Tuning an antibody Fv against a cyanobacterial plasmid stabilization protein

This site asks a binder to handle charge and grease side by side. On the target, a plasmid stabilization system protein from Cyanophyceae, a mostly helical surface mixes acidic side chains with a lysine, a histidine, small polar residues and a hydrophobic patch. Covering it means displacing water without leaving polar groups unpaired.

Target sequence: MKLVADKSFKRAFQRLISKNPQLQSKVSEVLHLLEDNPFTPSLKSHKLTGRLEGYWSCSVSYDCRIIFTFRQDTDSGETLIVIVDIGKHDQVY

Starting Fv: VH: EVQLVQSGAEVKKPGESLKISCKGSGYIFTDYSMGWVRQMPGKGLEWMGIISKHDSNTRYSPSFQGQVTISADKSITTAYLQWSSLKASDTAMYYCARLDYLSAGRVYDLWGQGTLVTVSS VL: DIVMTQTPLSSPVTLGQPASISCRSSQSLLNVLDYNELSWLQQRPGQPPRLLIYEASKRFSGVPDRFSGSGAGTDFTLKISRVEAEDVGVYYCMQMTRNIATFGGGTKVEIK

Modelled complex:
């Protein structure tokens, strides 16, 4: 699957890394796992409900998560993983 | 010492099977994925595939899908590359390489010494 | 899939003079974190490859500072500021996007 990121994710990532530079390699690893298989057990991916219905969450660390959704690229037929947010629990839910 | 030690050179005939090994030592083997790279005589590097540390699943280059089998035995910290039926065109040097995550990317930061496989009639 | 094109195929260089190697990818190597996922490898005669540069421009541990990488997106360059005898070998660019790696065709650096 192919990863794409929106502007809100990129801003959240920069804020996260500015305060937590040690997470940079872990975020990179998690993104590579998402691209390969978003349901890899270590990711603990699950659907969200309520105001975040249609989105998924996966784990970066104990209290840090990535929010994403799936979309179909109509031109290529390829499934896209759209990354929309990253942060600590209170910052993304 | 952190190293990858590969099995010795092989001389084989077409149609024979072969399993070569790559033993990791001096580090936690299951913390890293292991890739395999072919280099034909006088040619460049070709990525063959990788066995993932996360789920032990394999990913293959399209050129090698169905041609080889990549596996590992965690109990003896060893990765394997295997052919069921060798061809003369399999004559090459084969390297294993450890995948590490640095900063924002993936790198092969540790390489085995290589295993020369010669297939001739 | 992503094709990696290196030029030149061979770079004979006078000892102490610079060398420059180009790598072009068929697609951008910029990832979603805005980093370029490009590595440079060196393979000395009779030896396995070794990592020189990662993220297009970062030197790996133990790599002399005469090696430098630059570029972004689809165009990348490896430079050796003053070629030494030990720098003879073949240099490869490599990308690892979408969990499939591909190498450039290689550039042979030799002393003339």
């Amino acid at each position: 699957m192919k990863l794409v990121a929106d502007k809100s994710f990129k801003r959240a990532f920069q804020r996260l890394i500015s305060k937590n530079p040690q997470l940079q390699s872990k975020v990179s690893e998690v993104l590579h796992l998402l691209e390969d298989n978003p349901f890899t057990p270590s990711l603990k991916s699950h659907k969200l409900t309520g105001r975040l219905e249609g989105y998924w969450s996966c784990s970066v660390s104990y209290d840090c998560r990535i929010i994403f959704t799936f979309r179909q690229d109509t031109d290529s037929g390829e499934t896209l993983i759209v990354i929309v947010d990253i942060g600590k629990h209170d910052q993304v839910y | 010492e952190v190293q990858l030690v590969q099995s010795g050179a092989e001389v084989k005939k077409p149609g024979e099977s072969l399993k070569i090994s790559c033993k990791g030592s001096g580090y936690i083997f299951t913390d890293y994925s292991m890739g395999w790279v072919r280099q034909m005589p006088g040619k460049g590097l070709e990525w063959m595939g990788i066995i993932s540390k996360h789920d032990s699943n394999t990913r293959y280059s399209p050129s090698f899908q169905g041609q080889v089998t990549i596996s590992a035995d965690k109990s003896i910290t060893t990765a394997y590359l295997q052919w069921s039926s060798l061809k003369a065109s399999d004559t090459a040097m084969y390297y294993c390489a450890r995948l590490d995550y640095l900063s924002a990317g993936r790198v092969y930061d540790l390489w085995g010494q290589g295993t020369l496989v010669t297939v001739s009639s | 899939d992503i094709v990696m094109t290196q030029t030149p195929l061979s770079s004979p260089v006078t000892l102490g003079q610079p060398a420059s190697i180009s790598c072009r990818s068929s697609q951008s190597l910029l990832n979603v974190l805005d980093y370029n996922e490009l590595s440079w490898l060196q393979q000395r005669p009779g030896q396995p490859p070794r990592l020189l540069i990662y993220e297009a421009s970062k030197r790996f541990s133990g790599v002399p500072d005469r090696f430098s990488g630059s570029g972004a997106g689809t165009d990348f360059t490896l430079k050796i500021s003053r070629v030494e005898a030990e720098d003879v070998g073949v240099y490869y660019c490599m990308q690892m996007t979408r969990n499939i790696a591909t190498f450039g065709g290689g550039t042979k650096v030799e002393i003339k």

Nothing here was measured: the structures were computed, and every outcome was inferred from them. Numbering runs sequentially along each chain. Each mutant was built on the best design so far, called the reference, and compared with it.

1. Heavy-chain N57D and S103G replaced an asparagine with no steady contact and a serine hydrogen-bonded to target Gln24 and, backbone to backbone, Ser25. Predicted binding was essentially unchanged, so the starting Fv remained the reference. The aspartate found no partner and the glycine only grazed the helix, suggesting that the serine's bonds were dispensable or their loss was offset.

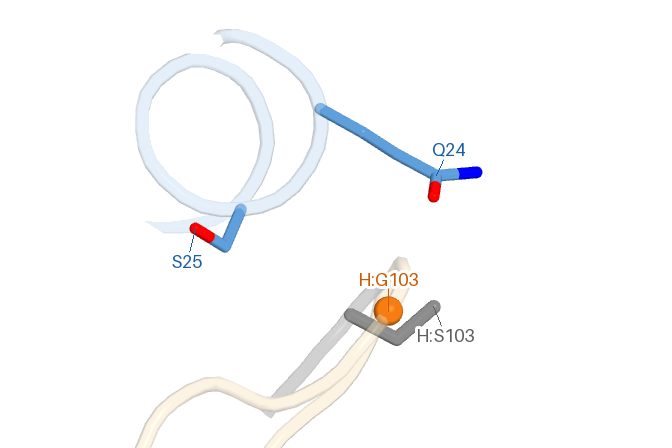
Heavy-chain S103G near target Gln24 and Ser25, with the old residue gray, the new one orange and the target blue. In every panel, a dashed line is a polar contact in that particular model; some don't hold up in repeat predictions, and the text doesn't count them.

2. Heavy-chain Y101D removed a ring lying against target Glu29 and His32, and light-chain E37S removed a hydrogen-bond partner of that histidine. The mutant came out behind in the prediction. Neither replacement reached target His32, and the aspartate sat against Glu29, where repulsion plausibly added to the cost.

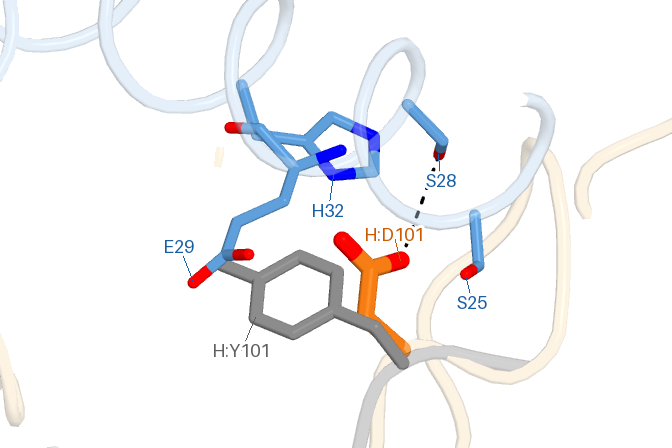
Heavy-chain Y101D with target Ser25, Ser28, Glu29 and His32.

3. Heavy-chain N57A and G105S changed the unengaged asparagine and a glycine that brushed target Ser28. The prediction was about level, and neither change was kept. Contacts stayed as they were, which suggests both positions tolerated small substitutions.

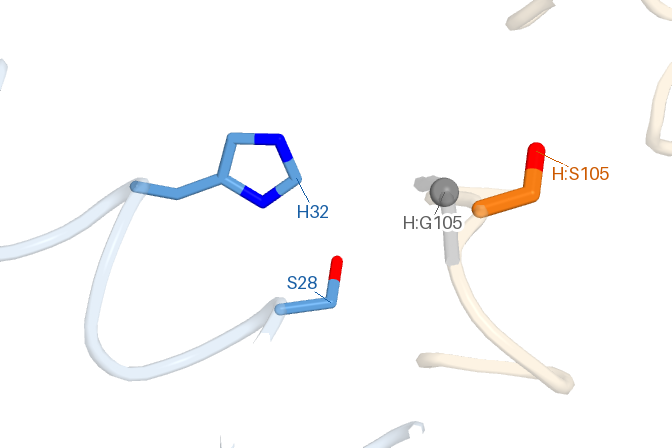
Heavy-chain G105S beside target Ser28 and His32.

4. Heavy-chain K53N and light-chain D34Y replaced residues salt-bridged to target Glu29 and Lys10, respectively. A large predicted loss followed. The Fv could not be placed reliably, so there were no new contacts to interpret. Probably at least one bridge helped anchor it.

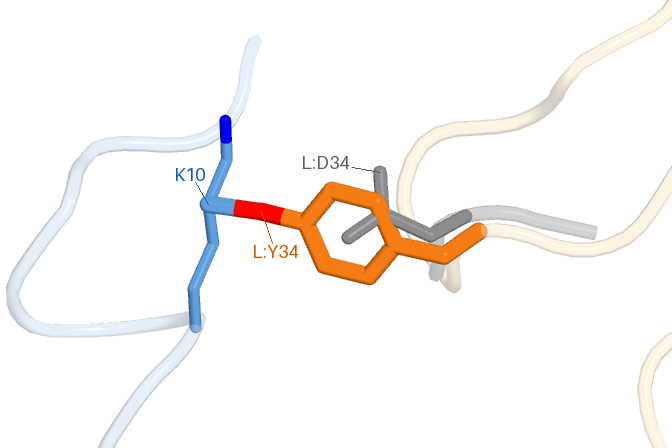
Light-chain D34Y with target Lys10.

5. Heavy-chain S103G and G105H changed the serine bonded to target Gln24 and Ser25 and the glycine next to Ser28. This pair came out ahead in the prediction and became the reference. The new glycine kept the backbone bond, the histidine only skimmed target Ser28, and heavy-chain Tyr101 gained a hydrogen bond to target His32. The loop may have settled differently, though neither change was tested alone.

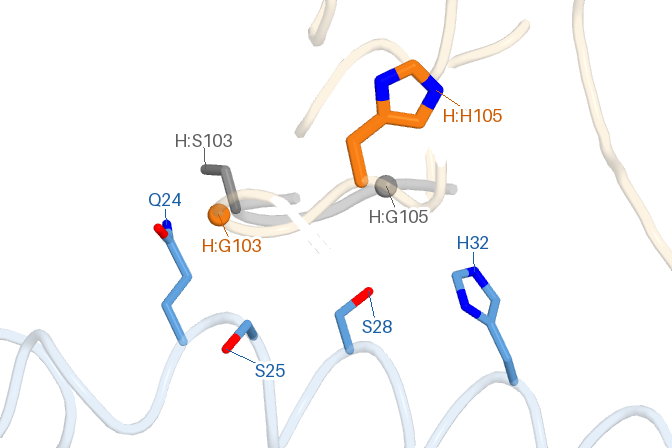
Heavy-chain S103G and G105H with target Gln24, Ser25, Ser28 and His32.

6. Heavy-chain L102I and H105T were combined with light-chain T97R. Of the old residues, only the histidine touched the target, lightly, at Ser28. Predicted binding improved, and all three were carried forward. The arginine formed a salt bridge with target Glu35, while the isoleucine and threonine made glancing contacts. Heavy-chain His54 gained a hydrogen bond to target Ser42, and heavy-chain Tyr101 lost its recent one. The charge pair is the likeliest explanation, but it was not isolated.

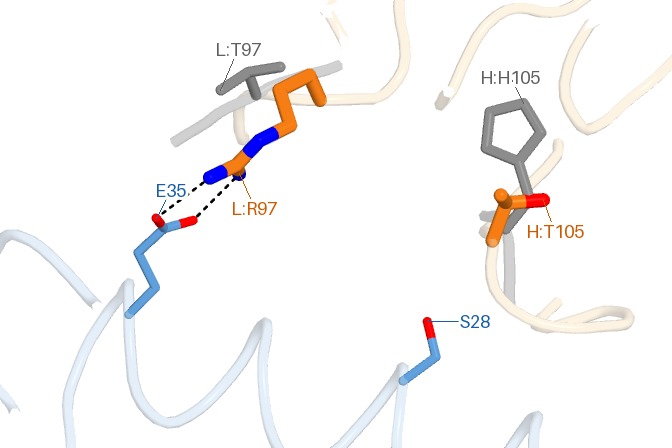
Light-chain T97R and heavy-chain H105T with target Ser28 and Glu35.

7. Heavy-chain Y101R, G103L and R106G altered the tyrosine lying along the target helix, the glycine bonded to target Ser25, and an arginine hydrogen-bonded to target His32. The mutant fell far behind in the prediction. The incoming arginine packed only against that histidine, the leucine lost the backbone bond, and the new glycine made no steady contact. CDR-H3 had apparently lost much of its fit.

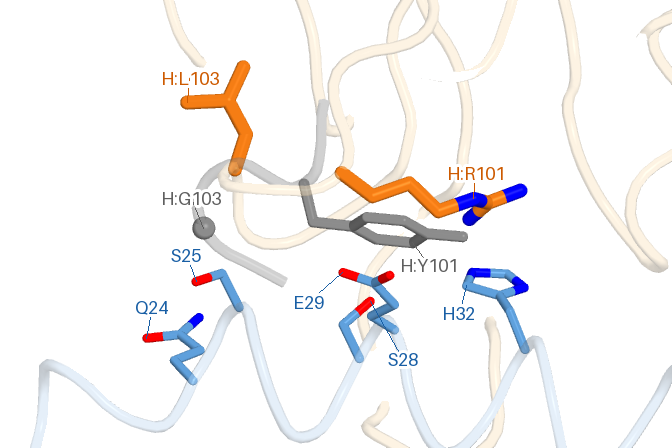
Heavy-chain Y101R and G103L with target Ser25, Glu29 and His32.

8. Heavy-chain T105G and light-chain R97T reverted a threonine grazing target Ser28 and the arginine paired with target Glu35. The result was a predicted loss. The glycine still grazed the serine, but target Glu35 lost its bridges to both light-chain positions 97 and 98, hinting that the neighboring arginines worked together. Heavy-chain Arg106 also lost its hydrogen bond to target His32.

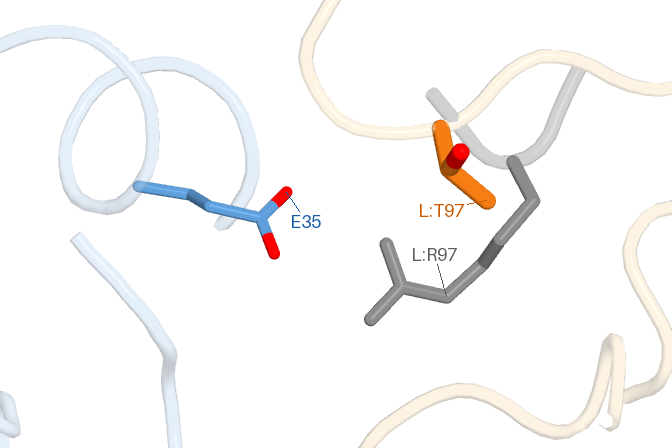
Light-chain R97T beside target Glu35.

9. Light-chain D34L and R97H replaced salt-bridge partners of target Lys10 and Glu35. Predicted binding was sharply reduced. The leucine scarcely reached the lysine, the histidine had no steady partner, and light-chain Arg98 switched from target Glu35 to Glu78. Giving up charge pairs in two loops probably explains the drop.

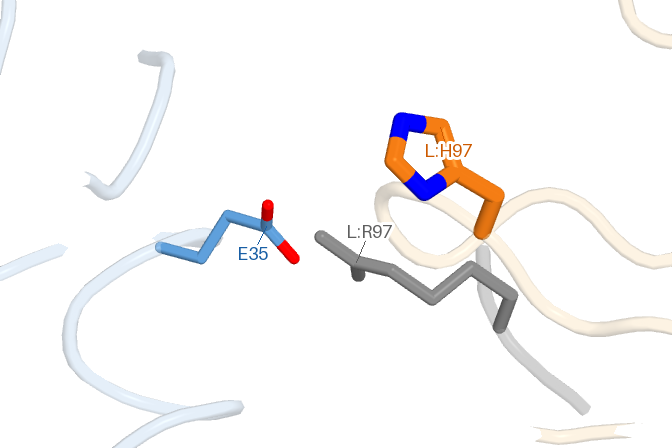
Light-chain R97H beside target Glu35.

10. Heavy-chain H54Q and G103M changed a histidine that hydrogen-bonded to target Glu29 and Ser42, and the glycine bonded to target Ser25. The predicted loss was large. The glutamine kept the bond to target Glu29 and contact with Leu33, but lost the Ser42 bond and the packing against Glu29. The methionine kept the backbone bond. Either the missing ring or the added bulk could have been responsible.

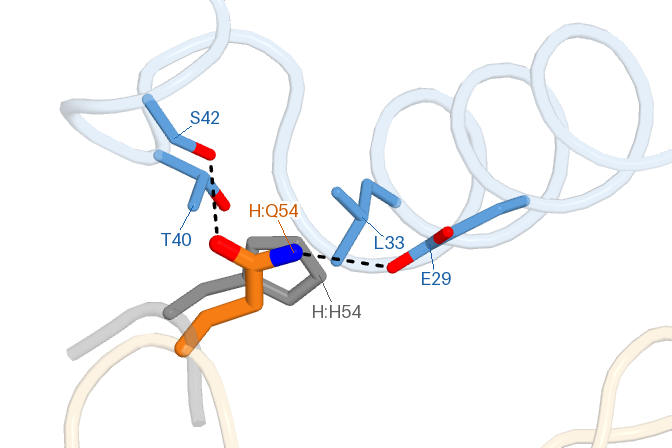
Heavy-chain H54Q with target Glu29, Leu33 and Ser42.

11. Heavy-chain G103R and light-chain R98Q replaced the glycine bonded to target Ser25 and an arginine bridging to target Glu35. This mutant trailed the reference in the prediction. The backbone bond survived, but the glutamine made no steady contact, so the lost bridge is a plausible cause.

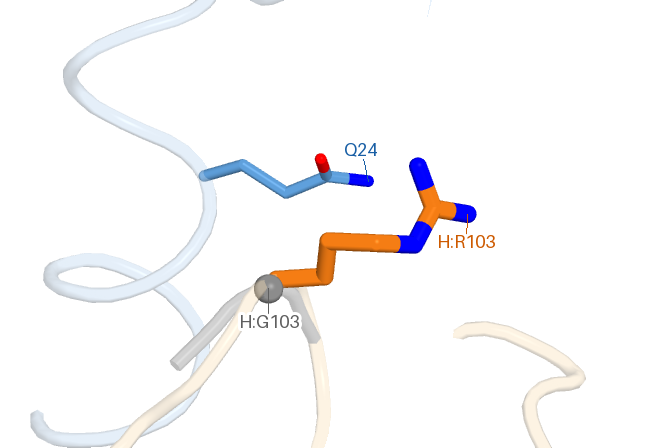
Heavy-chain G103R near target Gln24.

12. Heavy-chain I102M and T105I swapped residues in light contact with target Ser25 and Ser28. Predicted binding was reduced. The methionine lost touch, the new isoleucine still skimmed target Ser28, and light-chain Tyr35 gained packing against target Phe13. These contacts do not explain the result.

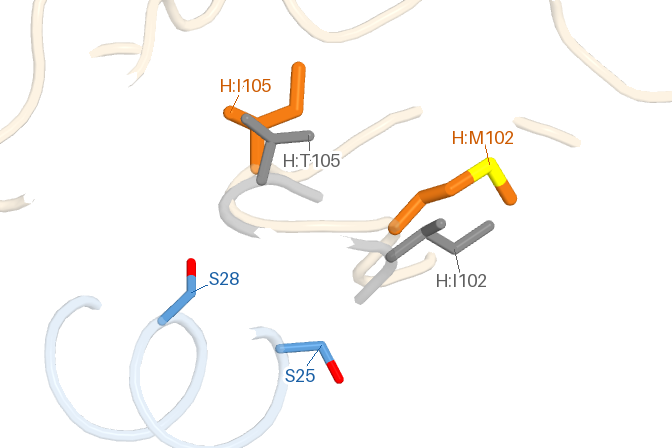
Heavy-chain I102M and T105I with target Ser25 and Ser28.

13. Heavy-chain D55K and G103K came with light-chain V32I. The aspartate had brushed target Thr40 and Pro41, the glycine had bonded to Ser25, and the valine had rested on Leu3. The combination came out far behind in the prediction. The isoleucine added target Ala5 and Leu31, and heavy-chain Lys103 reached target Gln24, but heavy-chain His54 lost its hold on target Glu29, Leu33 and Ser42. Perhaps the charge reversal next to that histidine unsettled CDR-H2.

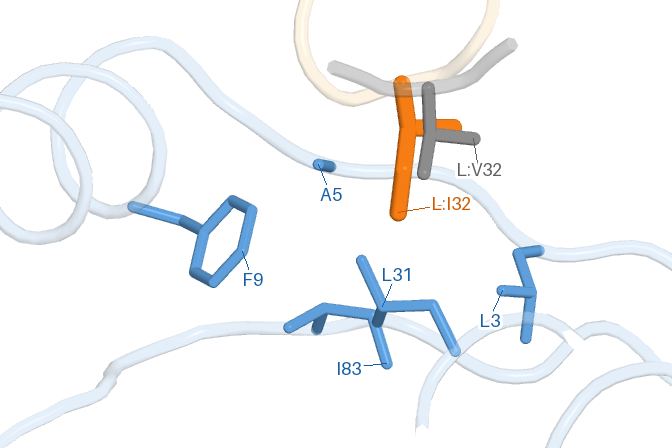
Light-chain V32I with target Leu3, Ala5 and Leu31.

14. Light-chain N36D and K58T changed two residues with no steady target contact. They gave a predicted gain, and the mutant became the reference. Neither replacement engaged the target either, so direct contacts offer no explanation. An effect on loop shape or overall charge is possible.

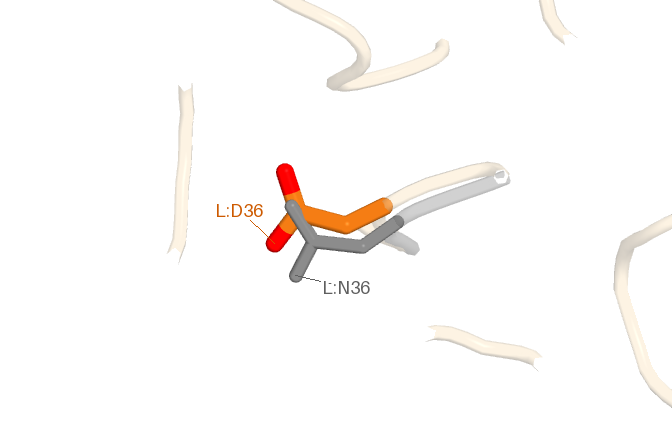
Light-chain N36D, with no target residue close enough to draw.

15. Heavy-chain H54D and G103S, with light-chain R97T, replaced the histidine on target Glu29 and Leu33, the glycine on Ser25 and the arginine on Glu35. Predicted binding declined. The serine regained its bond to target Gln24, but the aspartate sat near the like-charged Glu29 and both Glu35 bridges disappeared. Poorer charge matching probably outweighed the added bond.

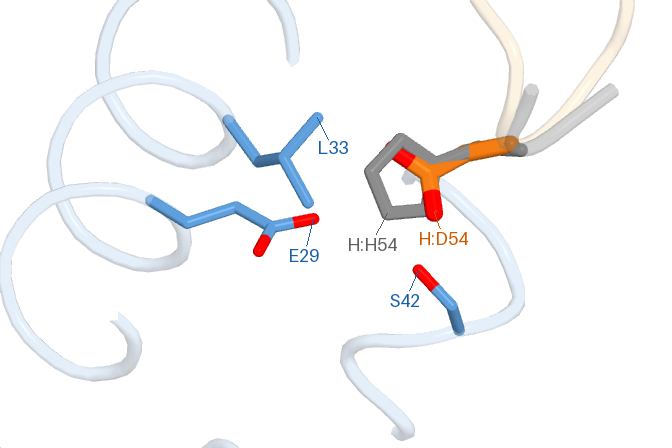
Heavy-chain H54D with target Glu29, Leu33 and Ser42.

16. Heavy-chain Y101R and light-chain Y35S removed two tyrosines, the first lying over target Ser28, Glu29 and His32, the second hydrogen-bonded to target Gln24. The prediction showed a large loss. The arginine touched target Glu29 and hydrogen-bonded to His32 but missed Ser28, while the new serine had no partner. A complementary charge apparently could not make up for the two rings.

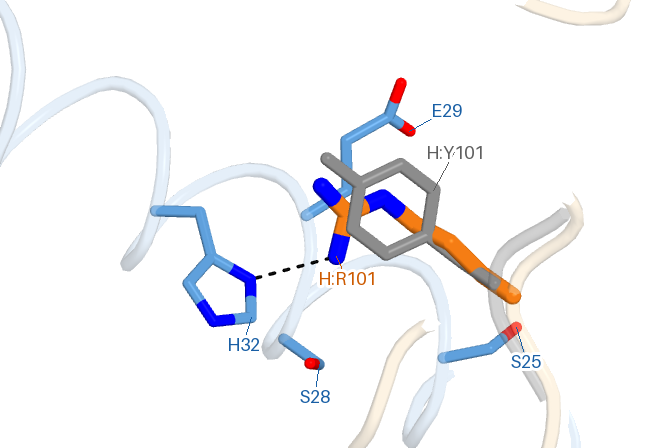
Heavy-chain Y101R with target Ser28, Glu29 and His32.

17. Heavy-chain Y101H and G103T changed the tyrosine covering target Ser28, Glu29 and His32 and the glycine bonded to Ser25. Predicted binding dropped steeply. The smaller ring no longer covered target Ser28, and the threonine lost the backbone bond, possibly because its branched side chain constrained the loop.

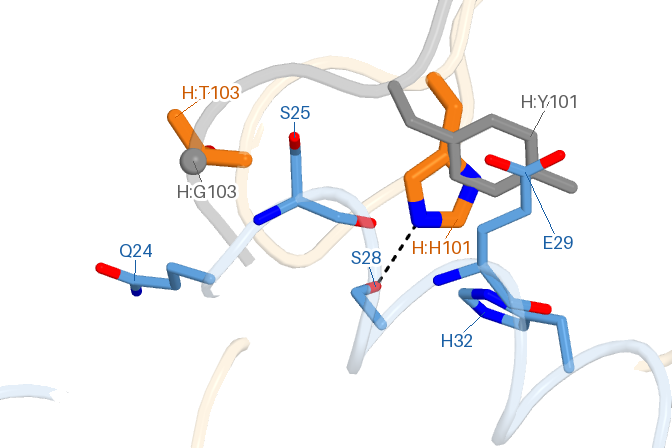
Heavy-chain Y101H and G103T with target Ser25, Ser28, Glu29 and His32.

The best design overall was mutant 14, which carried heavy-chain L102I, S103G and G105T and light-chain N36D, K58T and T97R. It came out far ahead of the starting Fv in the prediction, with a confidently modelled interface.

Final Fv: VH: EVQLVQSGAEVKKPGESLKISCKGSGYIFTDYSMGWVRQMPGKGLEWMGIISKHDSNTRYSPSFQGQVTISADKSITTAYLQWSSLKASDTAMYYCARLDYIGATRVYDLWGQGTLVTVSS VL: DIVMTQTPLSSPVTLGQPASISCRSSQSLLNVLDYDELSWLQQRPGQPPRLLIYEASTRFSGVPDRFSGSGAGTDFTLKISRVEAEDVGVYYCMQMRRNIATFGGGTKVEIK

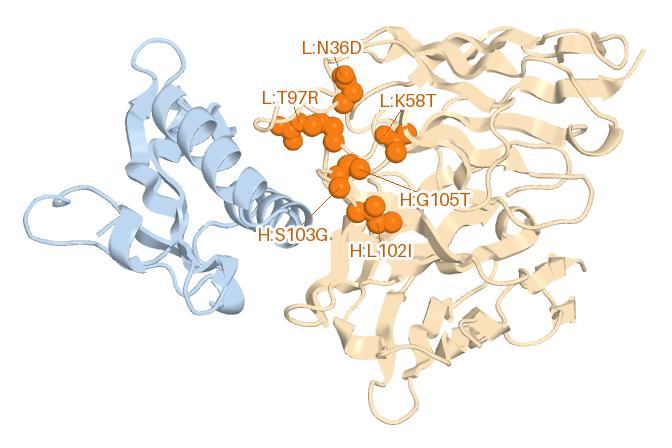
The final complex, with the target pale blue, the Fv pale orange and the changed side chains as orange spheres.

The predictions favor a binder that answers this target's charges locally. That means heavy-chain Lys53 and Arg59 opposite target Glu29 and Asp36, light-chain Arg97 and Arg98 opposite target Glu35, and light-chain Asp34 opposite target Lys10. They also favor rings along the helix, with heavy-chain Tyr101 over target Ser28, Glu29 and His32, and heavy-chain His54 at target Glu29 and Leu33. Light-chain Tyr35 and Glu37 supplied hydrogen bonds to target Gln24 and His32, heavy-chain Arg106 leaned on that histidine, and the aliphatic light-chain Val32 and Leu33 covered the hydrophobic patch.

Glycine looks the safest choice at heavy-chain 103, where the backbone bonded to target Ser25, although serine was comparable early on. The predictions disfavor bulkier residues there, acids beside target Glu29, broken salt bridges and replacement of the interface rings. Because every mutant combined changes, each of these single-position preferences remains an inference.